Fitting a nanobody to the 4-vinyl reductase 4VR

How can a protein grip a surface that combines flexible, positively charged side chains with an exposed aromatic ring? Charges are comfortable in water and costly to bury without partners, whereas a ring favors close, nonpolar company. That was the problem posed by a site on 4VR, a 4-vinyl reductase from Hippea. The structures here were all modelled, and every effect on binding came from a calculation on the interface rather than from an experiment.

The target sequence, possibly a single domain of the protein, was: MDKKLKEVCLDVDTECVLSHICYRYAAMVMSGLVEALEYFGGKQGTKVLRRILAKRIPMEMMEAMEVDPSLLKKFTKEDISKLLPEMIKSKGGPDLSIDMLSDGQIKFTLNECHFLPYSKSKGFCNITAGLMLGFAQMLSGKPMDIEEIQTIAKGGENCVFIAKPKF

The starting nanobody, numbered sequentially rather than by an antibody convention, was: QVQLQESGGGLVQAGGSLRLSCAASGNTLYIDTVGWYRQAPGKEREFVAGIEDIQTFYADSVKGRFTISRDNAKNTVYLQMNSLKPEDTAVYYCAASDDYDDKNYWGQGTQVTVSS

Predicted structure:
Amino acid sequence: MDKKLKEVCLDVDTECVLSHICYRYAAMVMSGLVEALEYFGGKQGTKVLRRILAKRIPMEMMEAMEVDPSLLKKFTKEDISKLLPEMIKSKGGPDLSIDMLSDGQIKFTLNECHFLPYSKSKGFCNITAGLMLGFAQMLSGKPMDIEEIQTIAKGGENCVFIAKPKF
Amino acid sequence: QVQLQESGGGLVQAGGSLRLSCAASGNTLYIDTVGWYRQAPGKEREFVAGIEDIQTFYADSVKGRFTISRDNAKNTVYLQMNSLKPEDTAVYYCAASDDYDDKNYWGQGTQVTVSS
């Protein structure tokens, strides 16, 4: 472990230093990749990013949280929308709430941004949007669009995303 | 402008099969998602199946019986409907989403009737 790395970590133990380096490195790489997608692909590039994340992340997150798939069969989609924020929070994720709206829209509210401590790039809002889109498609079972209403990184009090059916 | 044309509907006995086609024409370069909706008389229009890139989506009522697929060379999306039930009787609409202008396009619909 590099001695200088221990000096920048608020918790000076080796686990803290490794975690800080890993998160900052990941945030830096993700920031650069999102910026590259925006530079070369514009609006279409960020849409592709959101769709890729929406396809891959919900199942990989559930597996990483060690959720038994057979337990999911016991719950309605409404129940899952209430359980998922609690599971995420219990594993150290952000304070999330999910509201299933009457017109088939789904509202995601995050009261904190876990990317800001590691990167000042606002491109992370596209990563969060992709994650929320993935949850929206899992909950609805149909193709959805995601709209960023406001985010903490861009001066909002919280992050709000609304997913709606594509059609 | 994108135009969608459904075909392949008709009358079929319960347990039978039909294949619906949705042919897209016009400025289709930015068409990303194509889906099928259906509407039975007196009911709200409901989602049936969708395809976005290679990812497929199915309503619970049709999983295992219906298969959506895409032929990009022909700008055509197919809905293979197997093990048809009387409850599948409806007008089936093709819909497409254009990423460039964020507009949705709908076909005129094709009738599917499943007799007992």
């Amino acid at each position: 472990m590099d001695k200088k790395l221990k000096e920048v970590c608020l918790d000076v133990d080796t686990e803290c230093v490794l975690s800080h380096i890993c998160y900052r490195y990941a945030a830096m790489v993700m920031s650069g990749l999102v910026e590259a997608l925006e530079y070369f692909g514009g609006k279409q590039g960020t849409k592709v990013l959101r769709r890729i994340l929406a396809k891959r992340i919900p199942m990989e997150m559930m597996e990483a949280m060690e959720v038994d798939p057979s337990l999911l069969k016991k719950f309605t989609k409404e129940d899952i929308s209430k359980l998922l924020p609690e599971m995420i929070k219990s594993k150290g994720g952000p304070d999330l709430s999910i509201d299933m709206l009457s017109d088939g829209q789904i509202k995601f509210t995050l009261n904190e941004c876990h990317f800001l401590p590691y990167s000042k790039s606002k491109g992370f809002c596209n990563i969060t949007a992709g994650l929320m889109l993935g949850f929206a498609q899992m909950l609805s079972g149909k193709p959805m669009d995601i709209e960023e209403i406001q985010t903490i990184a861009k001066g909002g009090e919280n992050c709000v995303f609304i997913a709606k059916p594509k059609f | 402008q994108v135009q969608l044309q459904e075909s392949g509907g008709g009358l079929v006995q319960a347990g039978g099969s039909l294949r619906l086609s949705c042919a897209a024409s016009g400025n289709t370069l930015y068409i990303d998602t194509v889906g099928w909706y259906r509407q039975a008389p007196g009911k709200e229009r409901e989602f049936v199946a969708g395809i976005e890139d290679i990812q497929t989506f199915y309503a619970d009522s049709v999983k295992g019986r219906f298969t959506i697929s895409r032929d990009n060379a022909k700008n055509t999306v197919y809905l293979q409907m197997n093990s048809l039930k009387p409850e599948d009787t409806a007008v089936y609409y093709c819909a497409a989403s254009d990423d460039y202008d964020d507009k949705n396009y709908w076909g005129q619909g094709t009738q599917v009737t499943v007799s007992s």

The target presented Lys43, Gln44, Lys47, Arg51, Lys55 and Gln137 on helices, Asp145 on a strand, and Gly141, Lys142, Pro143, Lys166 and the terminal Phe167 in loops. Initially, the binder's Asp32 and Asp99 paired with Arg51, its Glu52 with Lys166, and its Asp102 with Lys43 and Lys47. Binder residues Thr33, Tyr37, Ala95, Ser97, Asn104 and Trp106 surrounded the target's Phe167. This design was the first baseline, and each candidate was built from, and compared with, the best design so far.

The first candidate, Gly50Ile/Phe57Thr in CDR2, was predicted to bind far worse. The binder's Phe57 had rested against target Gln137, Gly141, Lys142 and Pro143, while its Gly50 just grazed the proline. The mutant could not be placed reliably. Losing the broad ring, crowding the glycine position, or both may have been responsible.

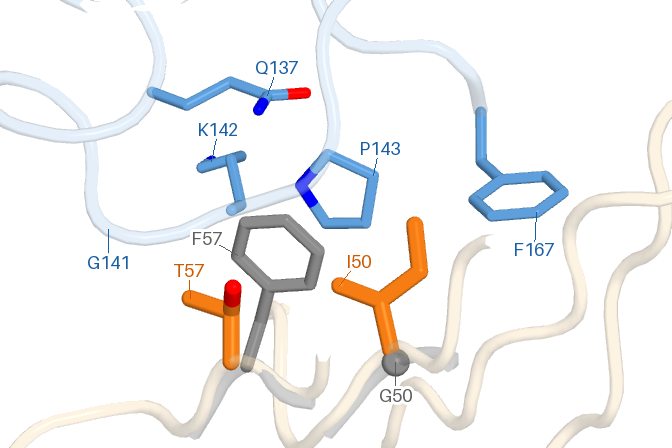
Gly50Ile/Phe57Thr laid onto the earlier pose, with old side chains gray, new ones orange, and target Gln137, Gly141, Lys142, Pro143 and Phe167 blue. Here and below, any dashes link polar atoms that lie close in one sampled model; only those that persist from model to model count as bonds in the text.

For Ile54Asp, also in CDR2, the predicted effect was positive. Isoleucine had only brushed the target's Lys55, but aspartate formed a salt bridge with it, and the neighboring binder residue Asp53 gained one with target Arg51. A carboxylate apparently suited this basic helix better than a hydrocarbon did. This candidate became the baseline.

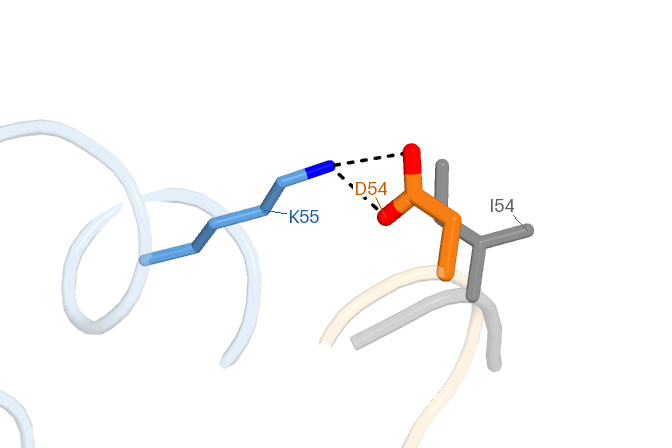
Ile54Asp beside the target's Lys55.

Thr33Arg/Val34Tyr in CDR1 was predicted to destabilize the complex greatly. Binder Thr33 had fitted against target Pro143, Lys166 and Phe167. Arginine reached the target's Asp145, but brought positive charge close to Arg51 and Lys166, and that lysine lost its salt bridges to binder Asp32 and Glu52. Position 34 stayed marginal, so repulsion around the arginine seemed the likelier cause.

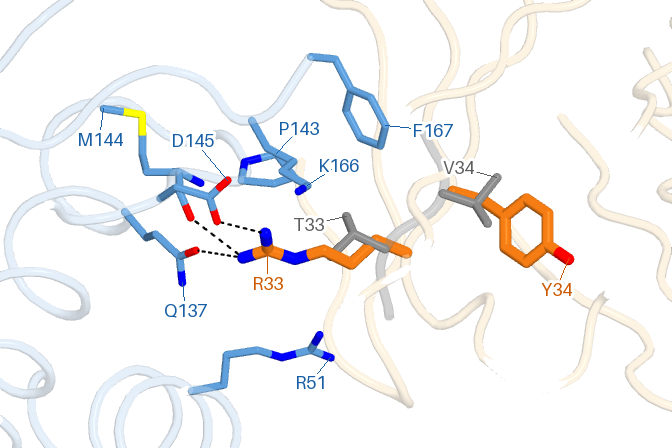
Thr33Arg/Val34Tyr with target residues including Arg51, Asp145, Lys166 and Phe167.

Next came Asp32Ser/Gly35Met in the same loop, and its predicted effect was negative. Serine still touched target Arg51 but could not keep the aspartate's salt bridges to it and Lys166. Methionine reached target Pro143, Lys166 and Phe167, while binder Thr33 and Ser97 lost their hold on that phenylalanine. The added bulk may simply have displaced existing packing, although the lost charge could also explain the result.

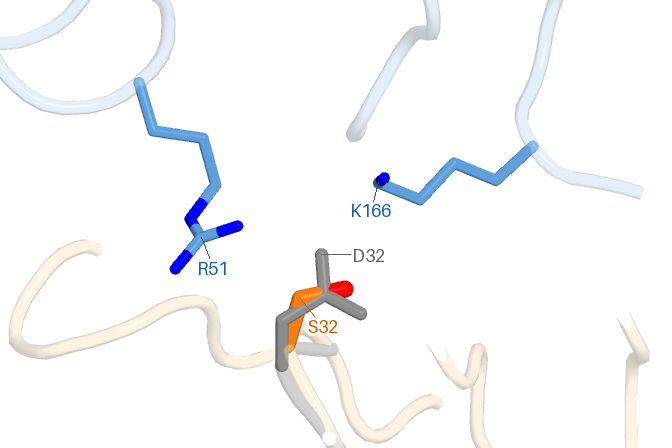
Asp32Ser near the target's Arg51 and Lys166.

Tyr30Phe/Ala96Asn, spanning CDR1 and CDR3, was predicted to bind worse. Position 30 lost a faint contact with target Gln44, and position 96 remained at the fringe of target Phe167. Elsewhere, binder Asp32 lost its salt bridge to Lys166, and binder Asp99 its backbone hydrogen bond to Lys47. The cost may therefore have been indirect, through the shape of the loops.

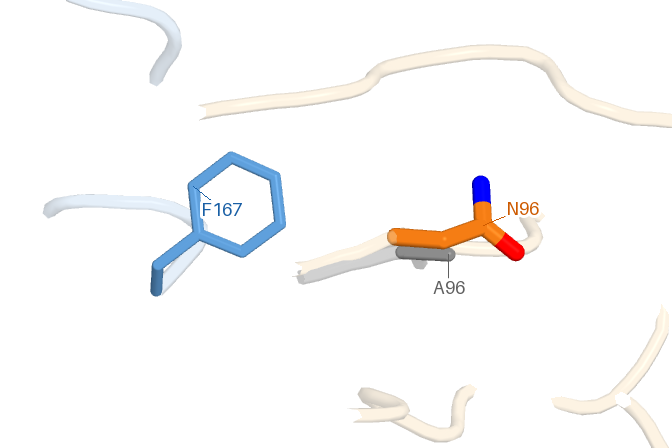
Ala96Asn and the target's Phe167.

With Asp54Asn/Asn104Phe, the predicted effect was strongly negative. The neutral amide at position 54 gave up the salt bridge to target Lys55. In CDR3, phenylalanine lay against target Lys166 and Phe167 but could not reproduce the asparagine's hydrogen bond to the lysine's backbone. Binder Asp32 also stopped packing against target Arg51. Nonpolar contact apparently did not repay these losses, though the mutations' shares could not be separated.

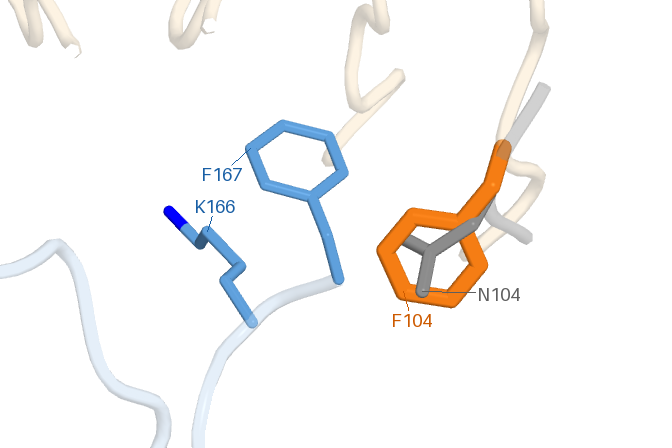
Asn104Phe alongside target Lys166 and Phe167.

Asp32Gln/Ser97Gly was predicted to bind about as well as the baseline. Glutamine let go of target Arg51 and Lys166, and glycine kept little of the serine's contact with Lys166 and Phe167. However, the binder's acids changed partners: Glu52 moved its salt bridge from Lys166 to Arg51 and hydrogen-bonded to Gln137, while Asp53 switched from Arg51 to Lys55. That rearrangement may have compensated. Neither mutation was kept.

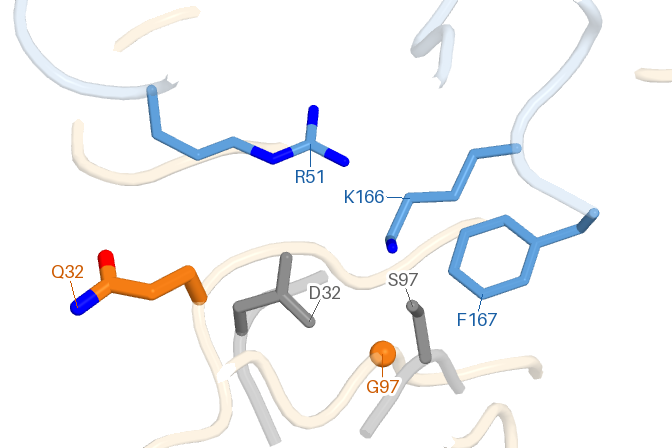
Asp32Gln/Ser97Gly with the target's Arg51, Lys166 and Phe167.

The predicted effect of Val34Tyr/Tyr58Thr was neutral, and the baseline stood. Before and after, binder position 34 only skimmed target Phe167, as position 58 did target Gly141, although binder Asp32 lost its salt bridge to Arg51. Tolerance of Val34Tyr here strengthened the suspicion that Thr33Arg had caused the earlier setback.

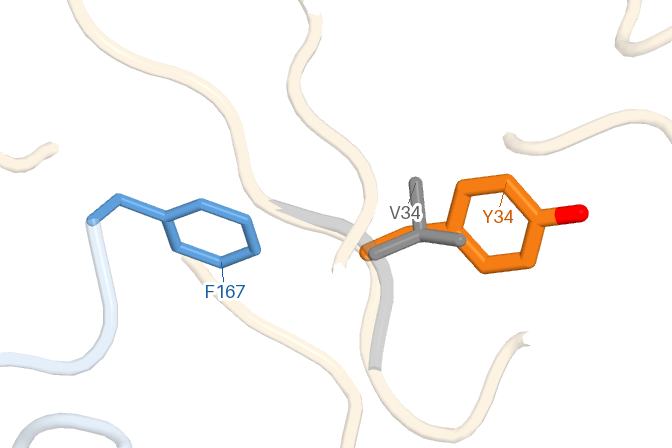
Val34Tyr near target Phe167.

Asp102Gln, alone in CDR3, was predicted to destabilize the complex. A salt bridge with target Lys47 dwindled to a glancing contact, and binder Asp32, Ser97 and Asn104 each lost some packing. Since nothing else was mutated, this argued that the aspartate mattered, perhaps by anchoring the loop to the basic helix.

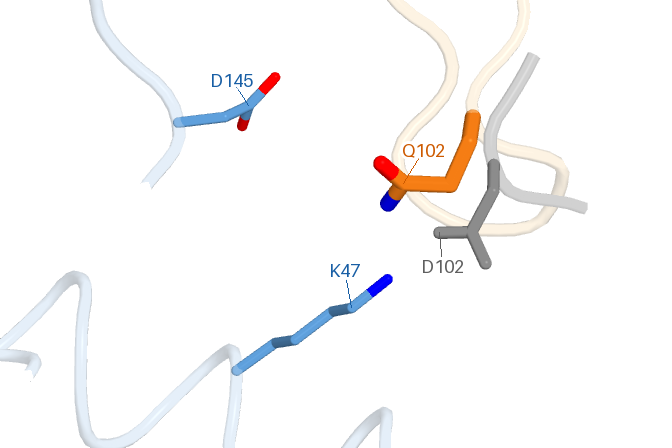
Asp102Gln with target Lys47 and Asp145.

Leu29Arg/Ser97Phe was predicted to bind better. Position 29 in CDR1 had no lasting target contact in either form. In CDR3, phenylalanine kept the serine's contacts with target Lys166 and Phe167 and extended to Asp145. Around it, binder Thr33 gained a hydrogen bond to Lys166, binder Tyr37 gained one to the Phe167 backbone, and binder Asp99 replaced Asp32 as a partner of Lys166. A fuller fit around the target's terminus was a plausible reason, though the ring was not tested alone. Both mutations entered the baseline.

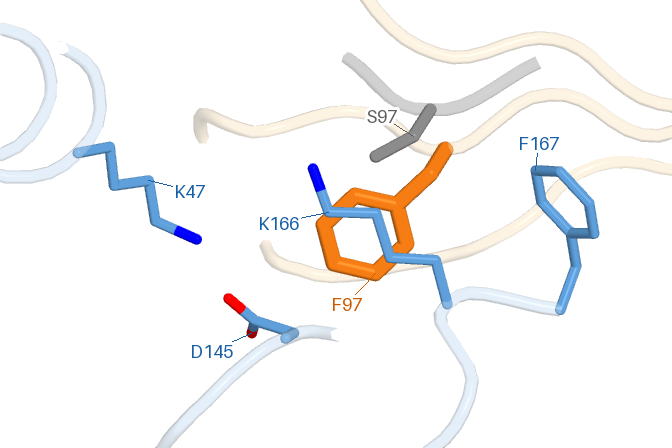
Ser97Phe among the target's Lys47, Asp145, Lys166 and Phe167.

Asp32Glu/Asp54Glu left predicted binding about the same and was not carried forward. The binder's Glu54 preserved the salt bridge to target Lys55, while its Glu32 stayed against target Arg51 without the ionic pairing. At position 54, charge seemed to matter more than exact length.

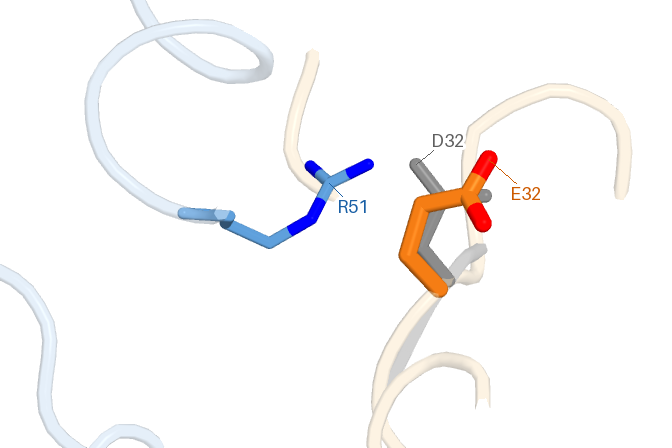
Asp32Glu beside target Arg51.

Thr33Ser/Gly35Ile had a large negative predicted effect. Serine kept the hydrogen bond to target Lys166 but lost the threonine's packing. Isoleucine pressed against target Pro143 and Phe167, and binder Asp32 regained Lys166. Meanwhile, the binder lost the Tyr37 hydrogen bond, the contact of its Phe97 with Asp145, and the bridge from its Asp99 to Lys166. A branched side chain in place of glycine may have wedged this region apart.

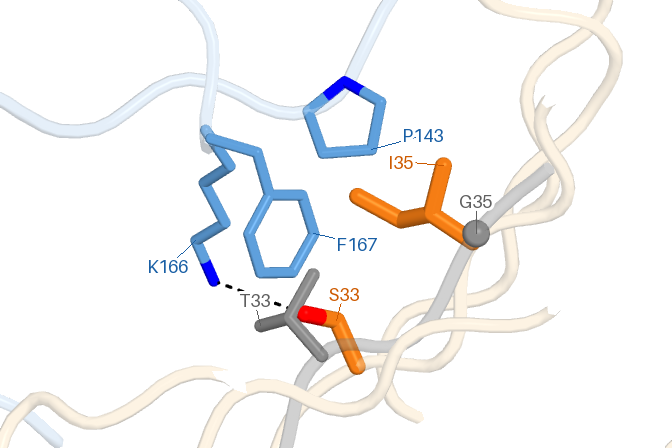
Thr33Ser/Gly35Ile with target Pro143, Lys166 and Phe167.

Gly35Asp/Phe97Met was predicted to bind much worse. No dependable arrangement of the complex emerged, so only the old contacts offered clues. Aspartate would have put a charge near the target's Phe167 ring, and methionine removed the binder ring that had covered target Asp145, Lys166 and Phe167. Either could have been costly.

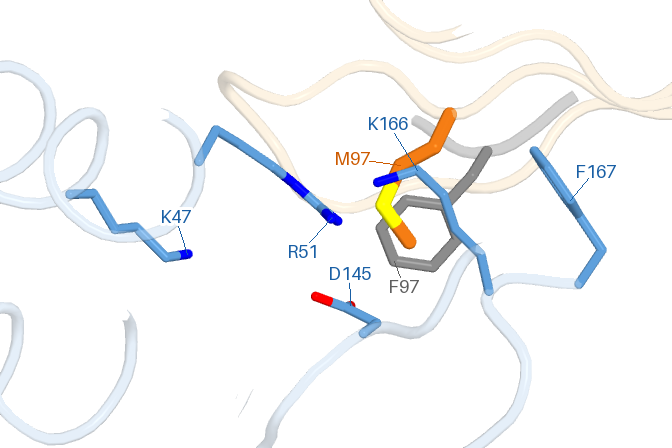
Phe97Met with the target's Lys47, Arg51, Asp145, Lys166 and Phe167.

For Tyr100Asp/Asn104Val in CDR3, the predicted stability of the complex was essentially unchanged. Position 100 exchanged packing against target Gln44 for a backbone hydrogen bond to target Lys43. Valine lost the asparagine's hydrogen bond to the target's Lys166 backbone and most of its contact with Phe167. A gain and a loss may have cancelled, and the baseline was retained.

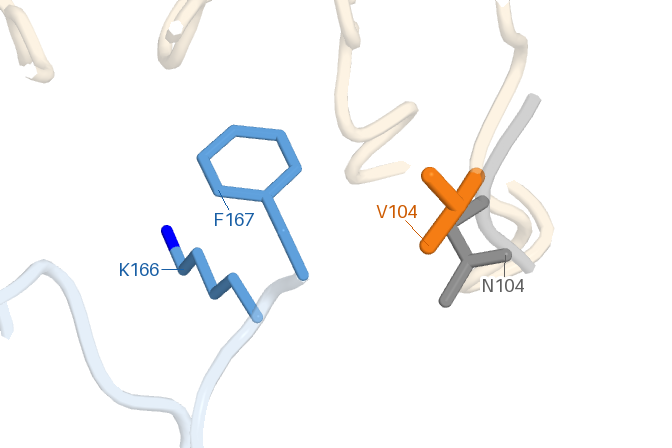
Asn104Val near target Lys166 and Phe167.

Tyr30Leu/Gly35Arg was predicted to destabilize the complex severely. Binder Tyr30 had by now settled against target Gln44, and binder Gly35 lay just within reach of Phe167. The mutant's placement was too uncertain to read contacts from. Still, every candidate replacing Gly35 had lost ground, whatever the side chain's chemistry, which suggested a shortage of room.

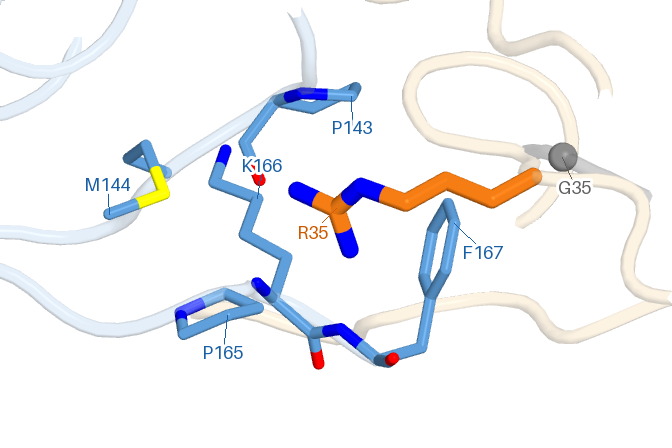
Gly35Arg laid onto the earlier pose, with target Pro143, Met144, Pro165, Lys166 and Phe167.

The predicted effect of Phe97Val/Tyr100Asp was negative. Valine still met target Lys166 and Phe167 but fell short of Asp145, and this time the new aspartate only grazed target Lys43 and Gln44. A close approach between binder Asp102 and the similarly charged target Asp145 disappeared, but that relief apparently did not offset the reduced packing.

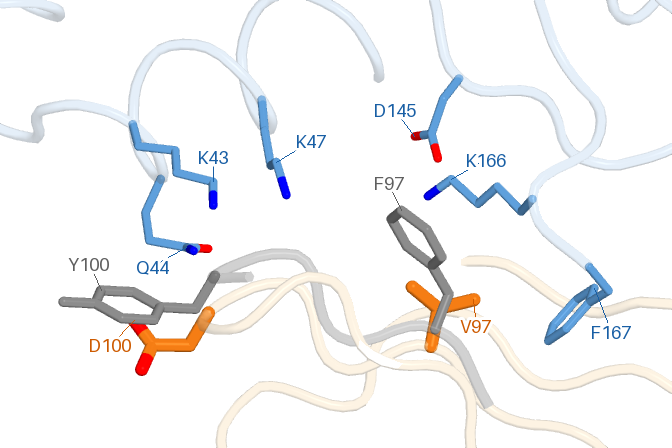
Phe97Val/Tyr100Asp with target residues including Lys43, Gln44, Asp145 and Phe167.

Tyr58Met in CDR2 was predicted to bind neither better nor worse, and was not kept. Both side chains made only fleeting contact with target Gly141, consistent with a position that contributed little to the interface.

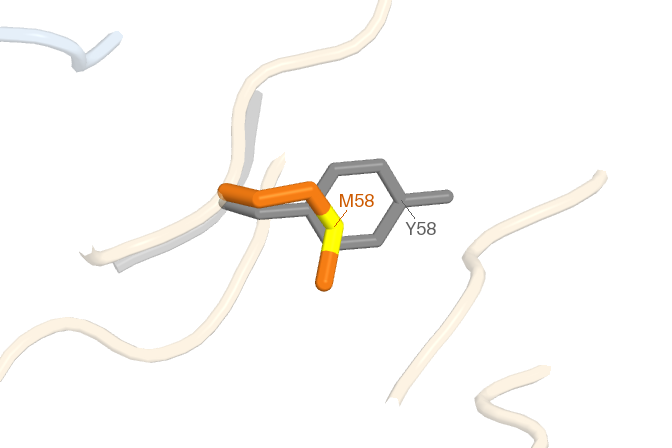
Tyr58Met, with no target residue close enough to be drawn.

Tyr100Asp/Asp101Thr was predicted to stabilize the complex. Binder Asp100 traded the tyrosine's contact with target Gln44 for a backbone hydrogen bond to Lys43, and position 101, previously free of the target, now lightly touched that lysine. This came despite binder Asp99 approaching the negative charge of target Asp145. Shifting an acid along the loop may have suited the helix, but Tyr100Asp had brought no net gain with other partners, so the credit belonged to the pair. Both were kept.

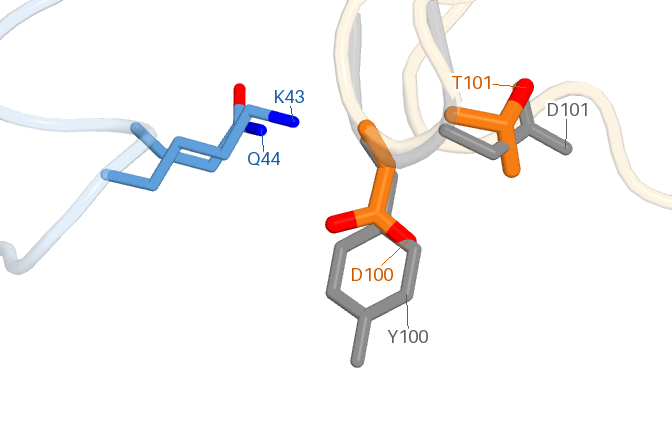
Tyr100Asp/Asp101Thr beside the target's Lys43 and Gln44.

The best design overall thus carried Leu29Arg/Ile54Asp/Ser97Phe/Tyr100Asp/Asp101Thr. It was predicted to bind far better than the start, and its interface was modelled with confidence.

Its sequence was: QVQLQESGGGLVQAGGSLRLSCAASGNTRYIDTVGWYRQAPGKEREFVAGIEDDQTFYADSVKGRFTISRDNAKNTVYLQMNSLKPEDTAVYYCAAFDDDTDKNYWGQGTQVTVSS

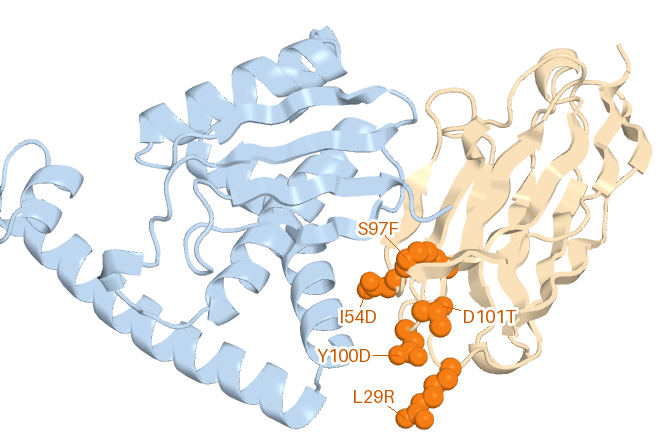
The final complex, with the target pale blue, the binder pale orange, and side chains that differ from the start as orange spheres.

So what did this target want from a binder? The predictions favored acidic side chains facing its lysines and arginine. The clearest cases were binder position 54, where aspartate or glutamate met target Lys55, and binder Asp102, opposite Lys43 and Lys47. The binder's Asp32, Glu52, Asp53 and Asp99 completed that network, and its Asp100 was favored together with Thr101.

Around the target's Phe167, the predictions favored a snug, largely aromatic enclosure of binder Tyr37, Ala95, Phe97 and Trp106, with Thr33 and Asn104 adding both packing and hydrogen bonds. Binder Phe47 and Phe57 covered the target loop at Lys142 and Pro143, whereas binder positions 34 and 58 appeared tolerant. The changes to avoid, mostly inferred from paired mutations, were adding any side chain at Gly35, placing a positive charge at position 33, removing the rings at 57 or 97, and neutralizing the acids at 54 or 102.